Researcher: The target is the UPF0248 protein V6M85_06390 from Sulfolobaceae, or possibly one domain of it. Its sequence is: MRIKDAINMIIWKYPDKLHDYVVIIKDRLADKGLKEIYFNEIERVDNYYLYLKGNEDIVIPLHRVLMIRRKSDNATIWKRGD

The starting design is an 86-residue minibinder: GPERERIIRELVREFAGEFRTVLEAYKAKNGPDIDPEDPDVFDSFLDFLDEFVDRHPGNAARYEALLLSLEDYGPALFRAFVAAVQ

This is the structural model for those sequences.
């Protein structure tokens, strides 16, 4: 499953629980090189980029997304390379 | 715009060698037929290049600059590179 499709599926299926889902991205400036972005911060996704609410000038290339996790139980919902 | 197109041409000229090296390694893993219009190809190529940076420390600065350029200029730059090295 493509990361774009995985992101859209969660937004569509769990709209009232977006605060429980994060994308984990590679970010060389972050502690341990990883950053979490909560799904309630996501405005939209296209074929290439993730766009954040409040400032769509902030774009994250989709290839930097390593996995999607559910915070309540630490489940891995999607992982790059699987 | 015309300035974006100029920058794309300059990036292709500057990094054609590095791009070709990465593309040939990518093709060796993923097959010889590259569709530069396919978003899945673009995504998997950038993922491959990100790993390539880590595996090639002797030229990592150049490969990382290539990666950042492709992130910034997107599929238009990727298509221009593919056209230039084939």
């Amino acid at each position: 499953m493509r990361i774009k499709d995985a992101i859209n599926m969660i937004i569509w299926k769990y709209p009232d629980k977006l605060h429980d889902y994060v994308v984990i991205i590679k970010d060389r400036l972050a502690d341990k090189g990883l950053k979490e972005i909560y799904f309630n911060e996501i405005e939209r996704v296209d074929n290439y980029y993730l766009y954040l609410k409040g400032n769509e000038d902030i774009v994250i290339p989709l290839h930097r997304v390593l996995m999607i996790r559910r915070k309540s139980d630490n489940a891995t919902i999607w992982k790059r390379g699987d | 715009g015309p300035e974006r197109e100029r920058i794309i041409r300059e990036l292709v000229r500057e990094f054609a060698g590095e791009f070709r090296t990465v593309l040939e390694a990518y093709k060796a893993k993923n097959g010889p037929d590259i569709d530069p219009e396919d978003p899945d190809v673009f995504d998997s190529f950038l993922d491959f290049l990100d790993e390539f940076v880590d595996r090639h420390p002797g030229n990592a600065a150049r490969y990382e600059a290539l990666l950042l350029s492709l992130e910034d200029y997107g599929p238009a730059l990727f298509r221009a590179f593919v056209a230039a090295v084939q």

How does it sit on the target?

Modeller: The structures and binding effects described here may be plausible, but all are computed rather than measured. On the binder's second helix, P39, F42 and L46 rest against the target, while D40, D43 and D50 form salt bridges with target R2, R80 and K26, respectively. The third helix contributes E64 and E71, and the fourth P75.

Researcher: What does the mutation E71Q do? Binder E71 lies against target P61 and R64, with a hydrogen bond to H63 and a salt bridge to R64.

Modeller: Predicted binding is weaker than for the start, and the binder has no reliable placement. Glutamine keeps the length but lacks the charge, so the pairing with R64 probably matters.

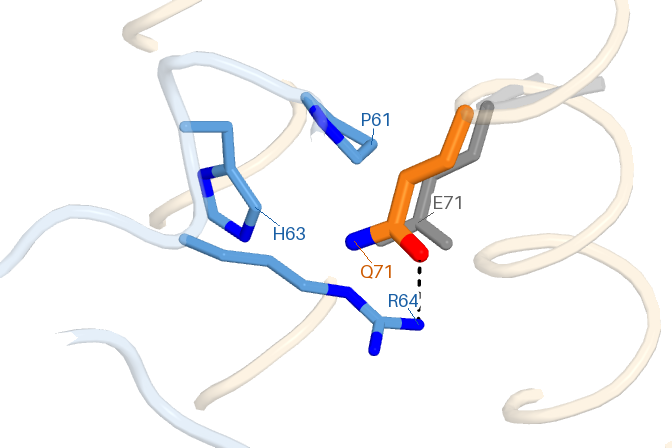
E71Q beside target P61, H63 and R64, with the old side chain gray, the new one orange and target residues blue. Only one of the repeated predictions is pictured each time, with dashes for its possible hydrogen bonds; only those that persist from model to model count as bonds in the text.

Researcher: And D50L, replacing the binder aspartate that pairs with target K26?

Modeller: It scores below the start, with its position on the target uncertain. Leucine cannot form a salt bridge with lysine, which is the likely cost.

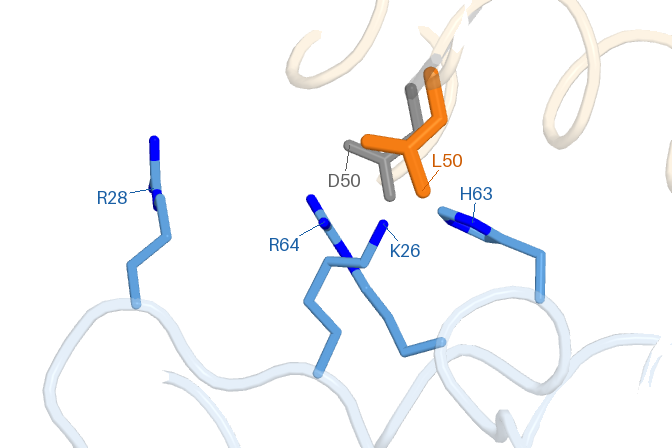
D50L with target K26, R28, H63 and R64.

Researcher: Binder P75 rests on target Y48. How does P75A fare?

Modeller: Predicted binding is weaker, and no dependable complex emerges. Proline rings often sit well against aromatic faces, and alanine may cover too little of the tyrosine.

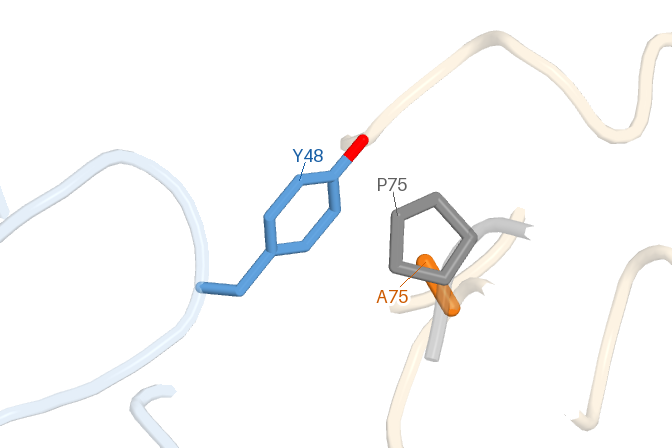
P75A beside target Y48.

Researcher: What about E71D, at the glutamate touching target P61, H63 and R64?

Modeller: This candidate scores below the start, without a clear binding arrangement. Aspartate keeps the charge but is one carbon shorter. Taken with E71Q, that suggests the position needs both charge and reach.

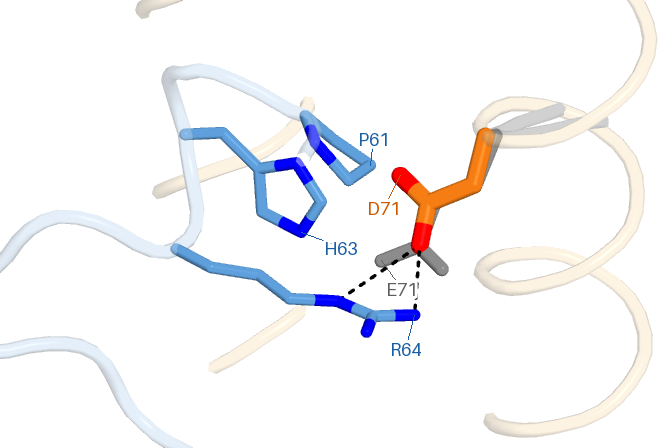
E71D with target P61, H63 and R64.

Researcher: Binder P39 sits against target N47 and Y48. What happens with P39W?

Modeller: Predicted binding is weaker, so the start remains the working design. The tryptophan's contacts are uncertain. It may be too bulky, or the helix may benefit from proline's rigidity at its beginning.

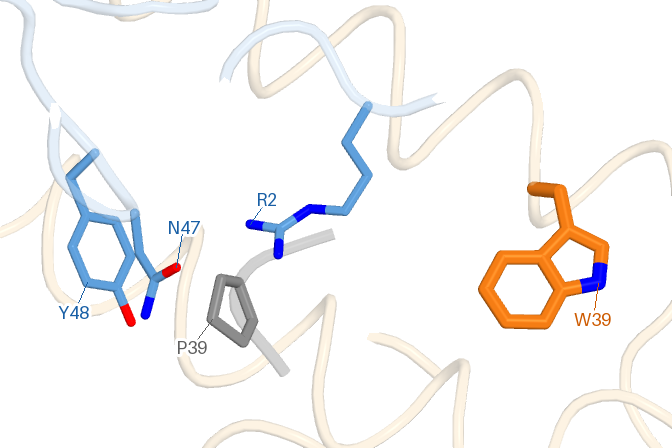
P39W overlaid on the starting pose, with target R2, N47 and Y48.

Researcher: Binder L70 makes no consistent contact with the target. What does L70I do?

Modeller: It scores far above the start and becomes the working design. I70 only grazes target Y49, but contacts shift elsewhere. Binder D47 gains a salt bridge to target K26, and binder D50 gains a backbone hydrogen bond with target R28 and contact with H63. Binder E64 loses its bridge to R28. Isoleucine branches nearer the backbone and may adjust how the helices settle, though its own contact doesn't explain the gain.

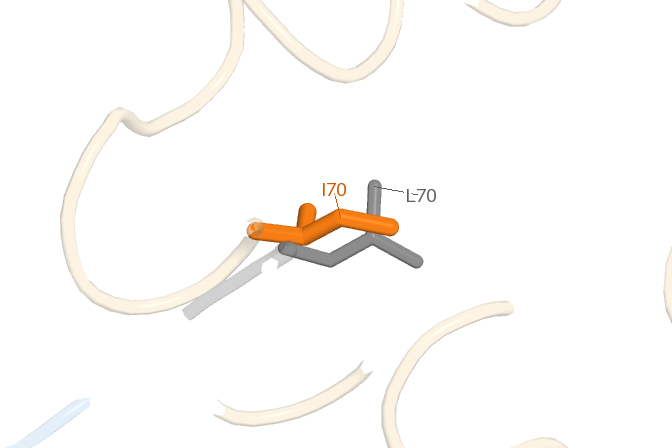
L70I, with no target residue near enough to be drawn.

Researcher: Binder E64 now only brushes target R28. How about E64L?

Modeller: Predicted binding is much weaker than for the working design, and the placement is unreliable. So light a contact doesn't account for that. Perhaps the glutamate helps through longer-range attraction to this positively charged surface.

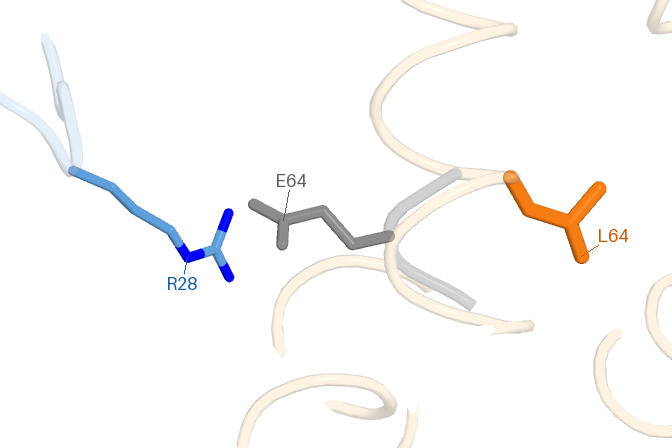
E64L overlaid on the working design's pose, with target R28.

Researcher: What about D50L in this background? D50 now pairs with target K26 and R28, has the backbone hydrogen bond with R28, and touches H63.

Modeller: The candidate falls far below the working design, with no trustworthy arrangement. Leucine would put an oily group beside the lysine and arginine, probably leaving their charges poorly compensated.

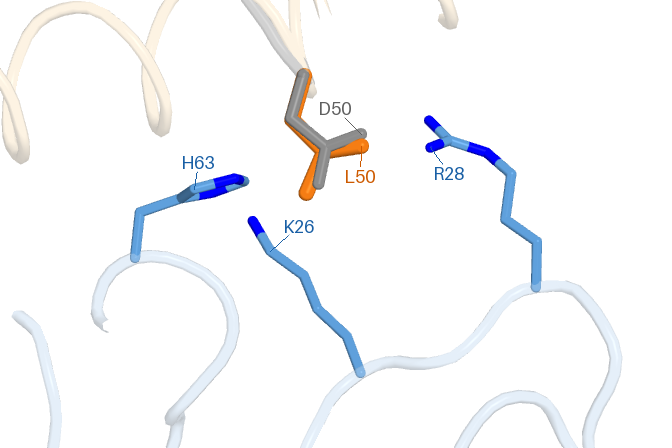
D50L overlaid on the working design's pose, with target K26, R28 and H63.

Researcher: Binder F42 leans on target Y48. What follows from F42A?

Modeller: Much weaker predicted binding, and no settled position for the binder. Removing the ring likely strips away hydrophobic contact with Y48, echoing P75A.

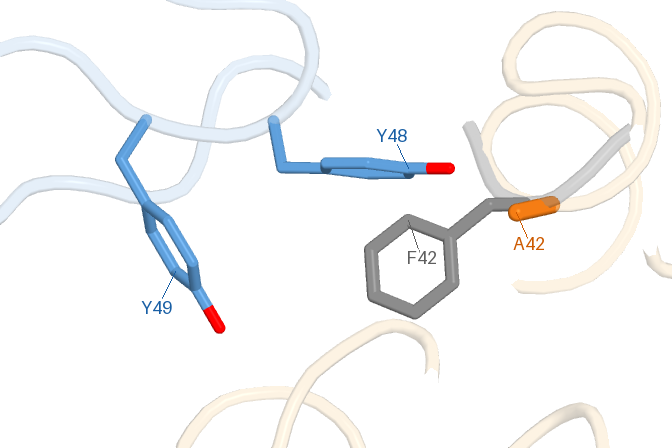
F42A beside target Y48 and Y49.

Researcher: And D50Q, putting an amide in place of the acid that engages target K26, R28 and H63?

Modeller: It scores far below the working design. Q50 merely rests against K26, although binder E64 regains its bridge to R28. Polarity alone seems a poor substitute for negative charge here.

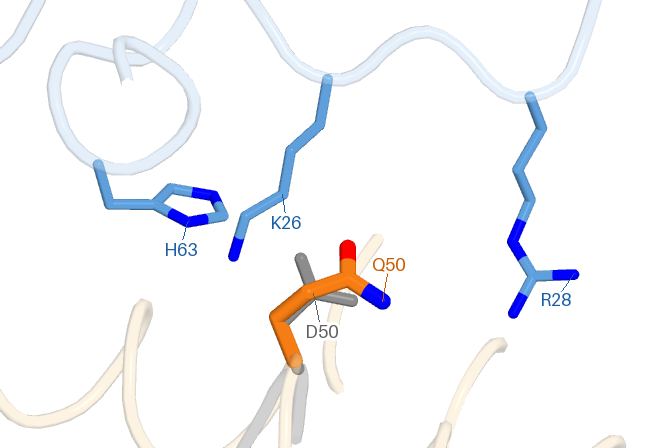
D50Q with target K26, R28 and H63.

Researcher: Binder L67 lightly contacts target R28 and H63. How does L67F compare?

Modeller: Predicted binding is far weaker, and the complex is too uncertain to show why. The larger, rigid ring might crowd the interface or disturb the binder's own helices.

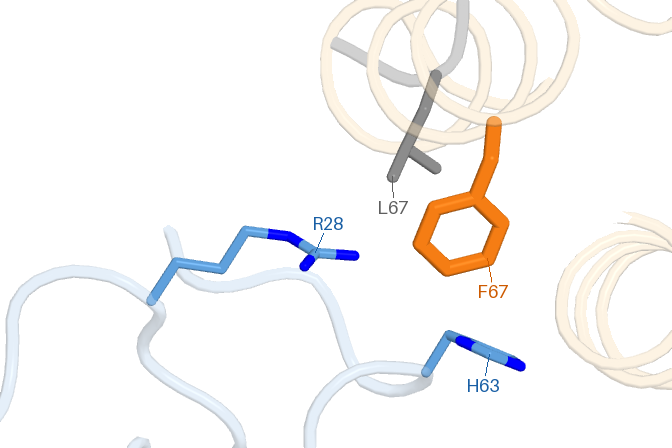
L67F near target R28 and H63.

Researcher: Binder V53 just reaches target R28. What about V53D?

Modeller: That one scores below the working design. D53 forms a salt bridge with R28, but binder D54 loses its own, and binder D50 loses its backbone hydrogen bond there. The new acid appears to compete for an arginine that already has partners.

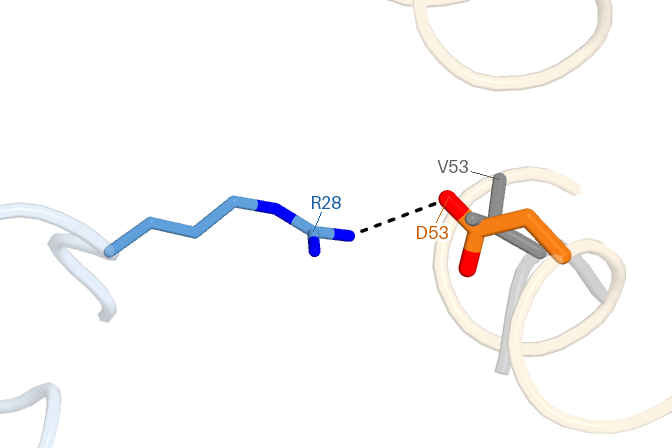
V53D beside target R28.

Researcher: Binder D47 has a salt bridge to target K26. What does D47I do?

Modeller: Predicted binding is stronger, and the mutation joins L70I in the working design. I47 lies against target H63 and R80, while binder D43 loses its bridge to R80 and binder D50 its contact with H63. Nonpolar contact with the histidine ring and the arginine's long side chain plausibly outweighs the losses, especially as K26 still has other acidic partners.

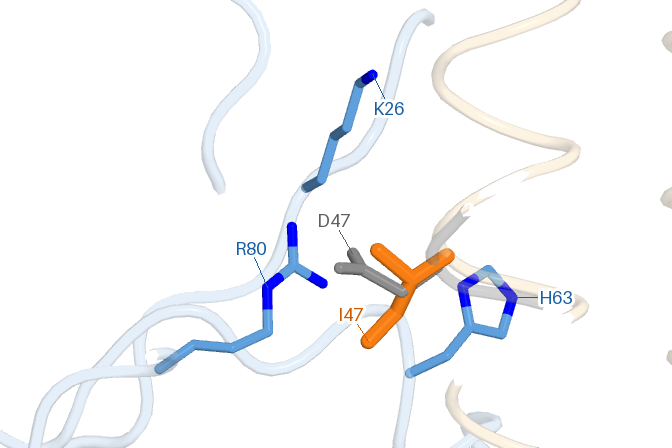
D47I with target K26, H63 and R80.

Researcher: Binder D54 pairs with target K26 and R28. How does D54K fare?

Modeller: It lands far below the working design. K54 makes no lasting target contact. Binder D50 also stops resting against K26 and loses its salt bridge and hydrogen bond with R28, although binder E64 pairs with R28 again. Charge repulsion likely unsettles the whole patch.

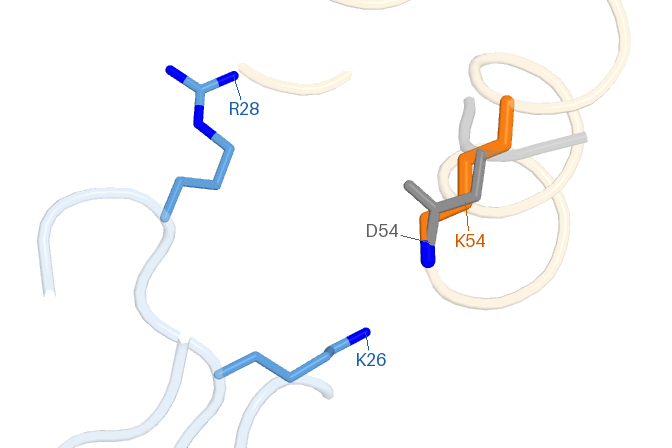
D54K near target K26 and R28.

Researcher: What about P39Y, at the proline against target N47 and Y48?

Modeller: Binding is predicted to be much weaker. Y39 keeps those neighbours and adds target R2, and binder D43 regains its bridge to target R80, so the contacts don't explain the drop. As with P39W, proline's compactness or backbone constraint may be what counts.

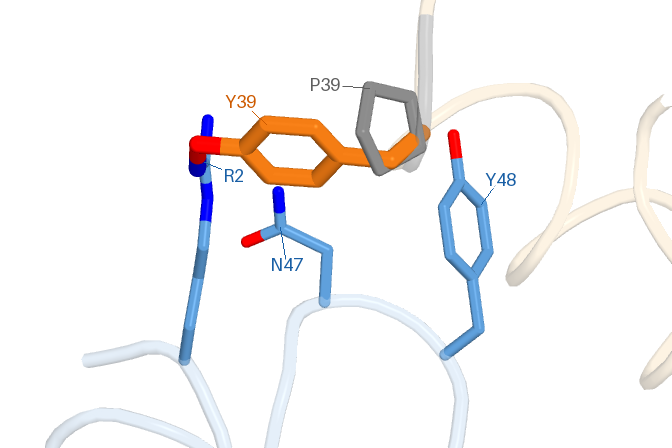
P39Y with target R2, N47 and Y48.

Researcher: Binder D43 now touches target H63 and hydrogen-bonds to its backbone. What happens with D43N?

Modeller: This candidate scores above the working design and replaces it. N43 hydrogen-bonds to the backbone of target N47 instead, and binder E71 gains packing against H63. Asparagine can donate a hydrogen bond to a backbone carbonyl, which charged aspartate cannot. With the R80 bridge already gone, giving up the charge probably costs little.

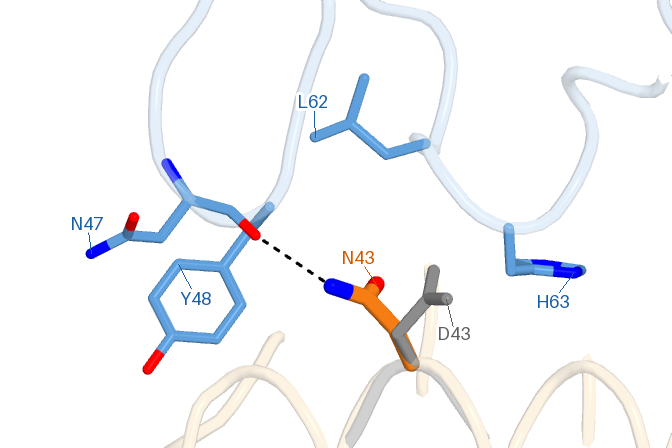
D43N with target N47, Y48, L62 and H63.

Researcher: And D50Y? Here D50 rests on target K26, pairs with K26 and R28, and keeps the backbone hydrogen bond with R28.

Modeller: Predicted binding is weaker, so the aspartate stays. Y50 lies against K26 and R28 without those polar bonds. Binder V53 loses its packing against R28, and binder D54 its bridge to K26. As with leucine and glutamine, the missing charge is the likely cause.

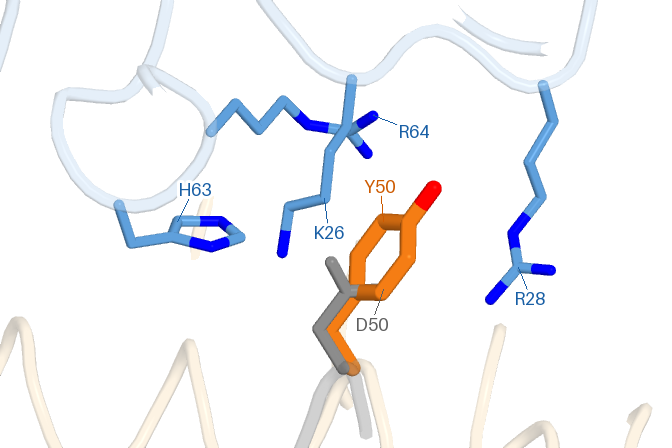
D50Y with target K26, R28, H63 and R64.

Researcher: Which design comes out best overall?

Modeller: The one carrying L70I, D47I and D43N, which scores far above the start and has a confidently modelled interface: GPERERIIRELVREFAGEFRTVLEAYKAKNGPDIDPEDPDVFNSFLIFLDEFVDRHPGNAARYEALLLSIEDYGPALFRAFVAAVQ

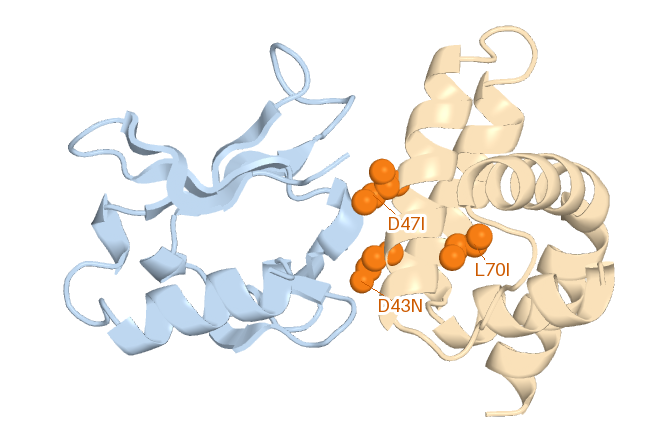
The whole final complex, with the target pale blue, the binder pale orange and side chains that differ from the start as orange spheres.

Researcher: So what does this target want from a binder?

Modeller: The predictions favor well-placed acids facing its basic residues: aspartates at binder positions 50 and 54 for target K26 and R28, and the longer glutamate at 71 for target H63 and R64. Around target Y48, they favor the rings of binder P39, F42 and P75. Between these patches, they favor nonpolar I47 against target H63 and R80, and neutral N43 bonding to the backbone of target N47. Isoleucine is preferred over leucine at binder position 70, apparently for an indirect effect.

They disfavor neutralizing binder position 50 or 71, shortening 71, reversing the charge at 54, or adding a competing acid at 53. They also go against large aromatics at 39 or 67, alanine at 42 or 75, and leucine in place of E64, even though that glutamate hardly meets the target.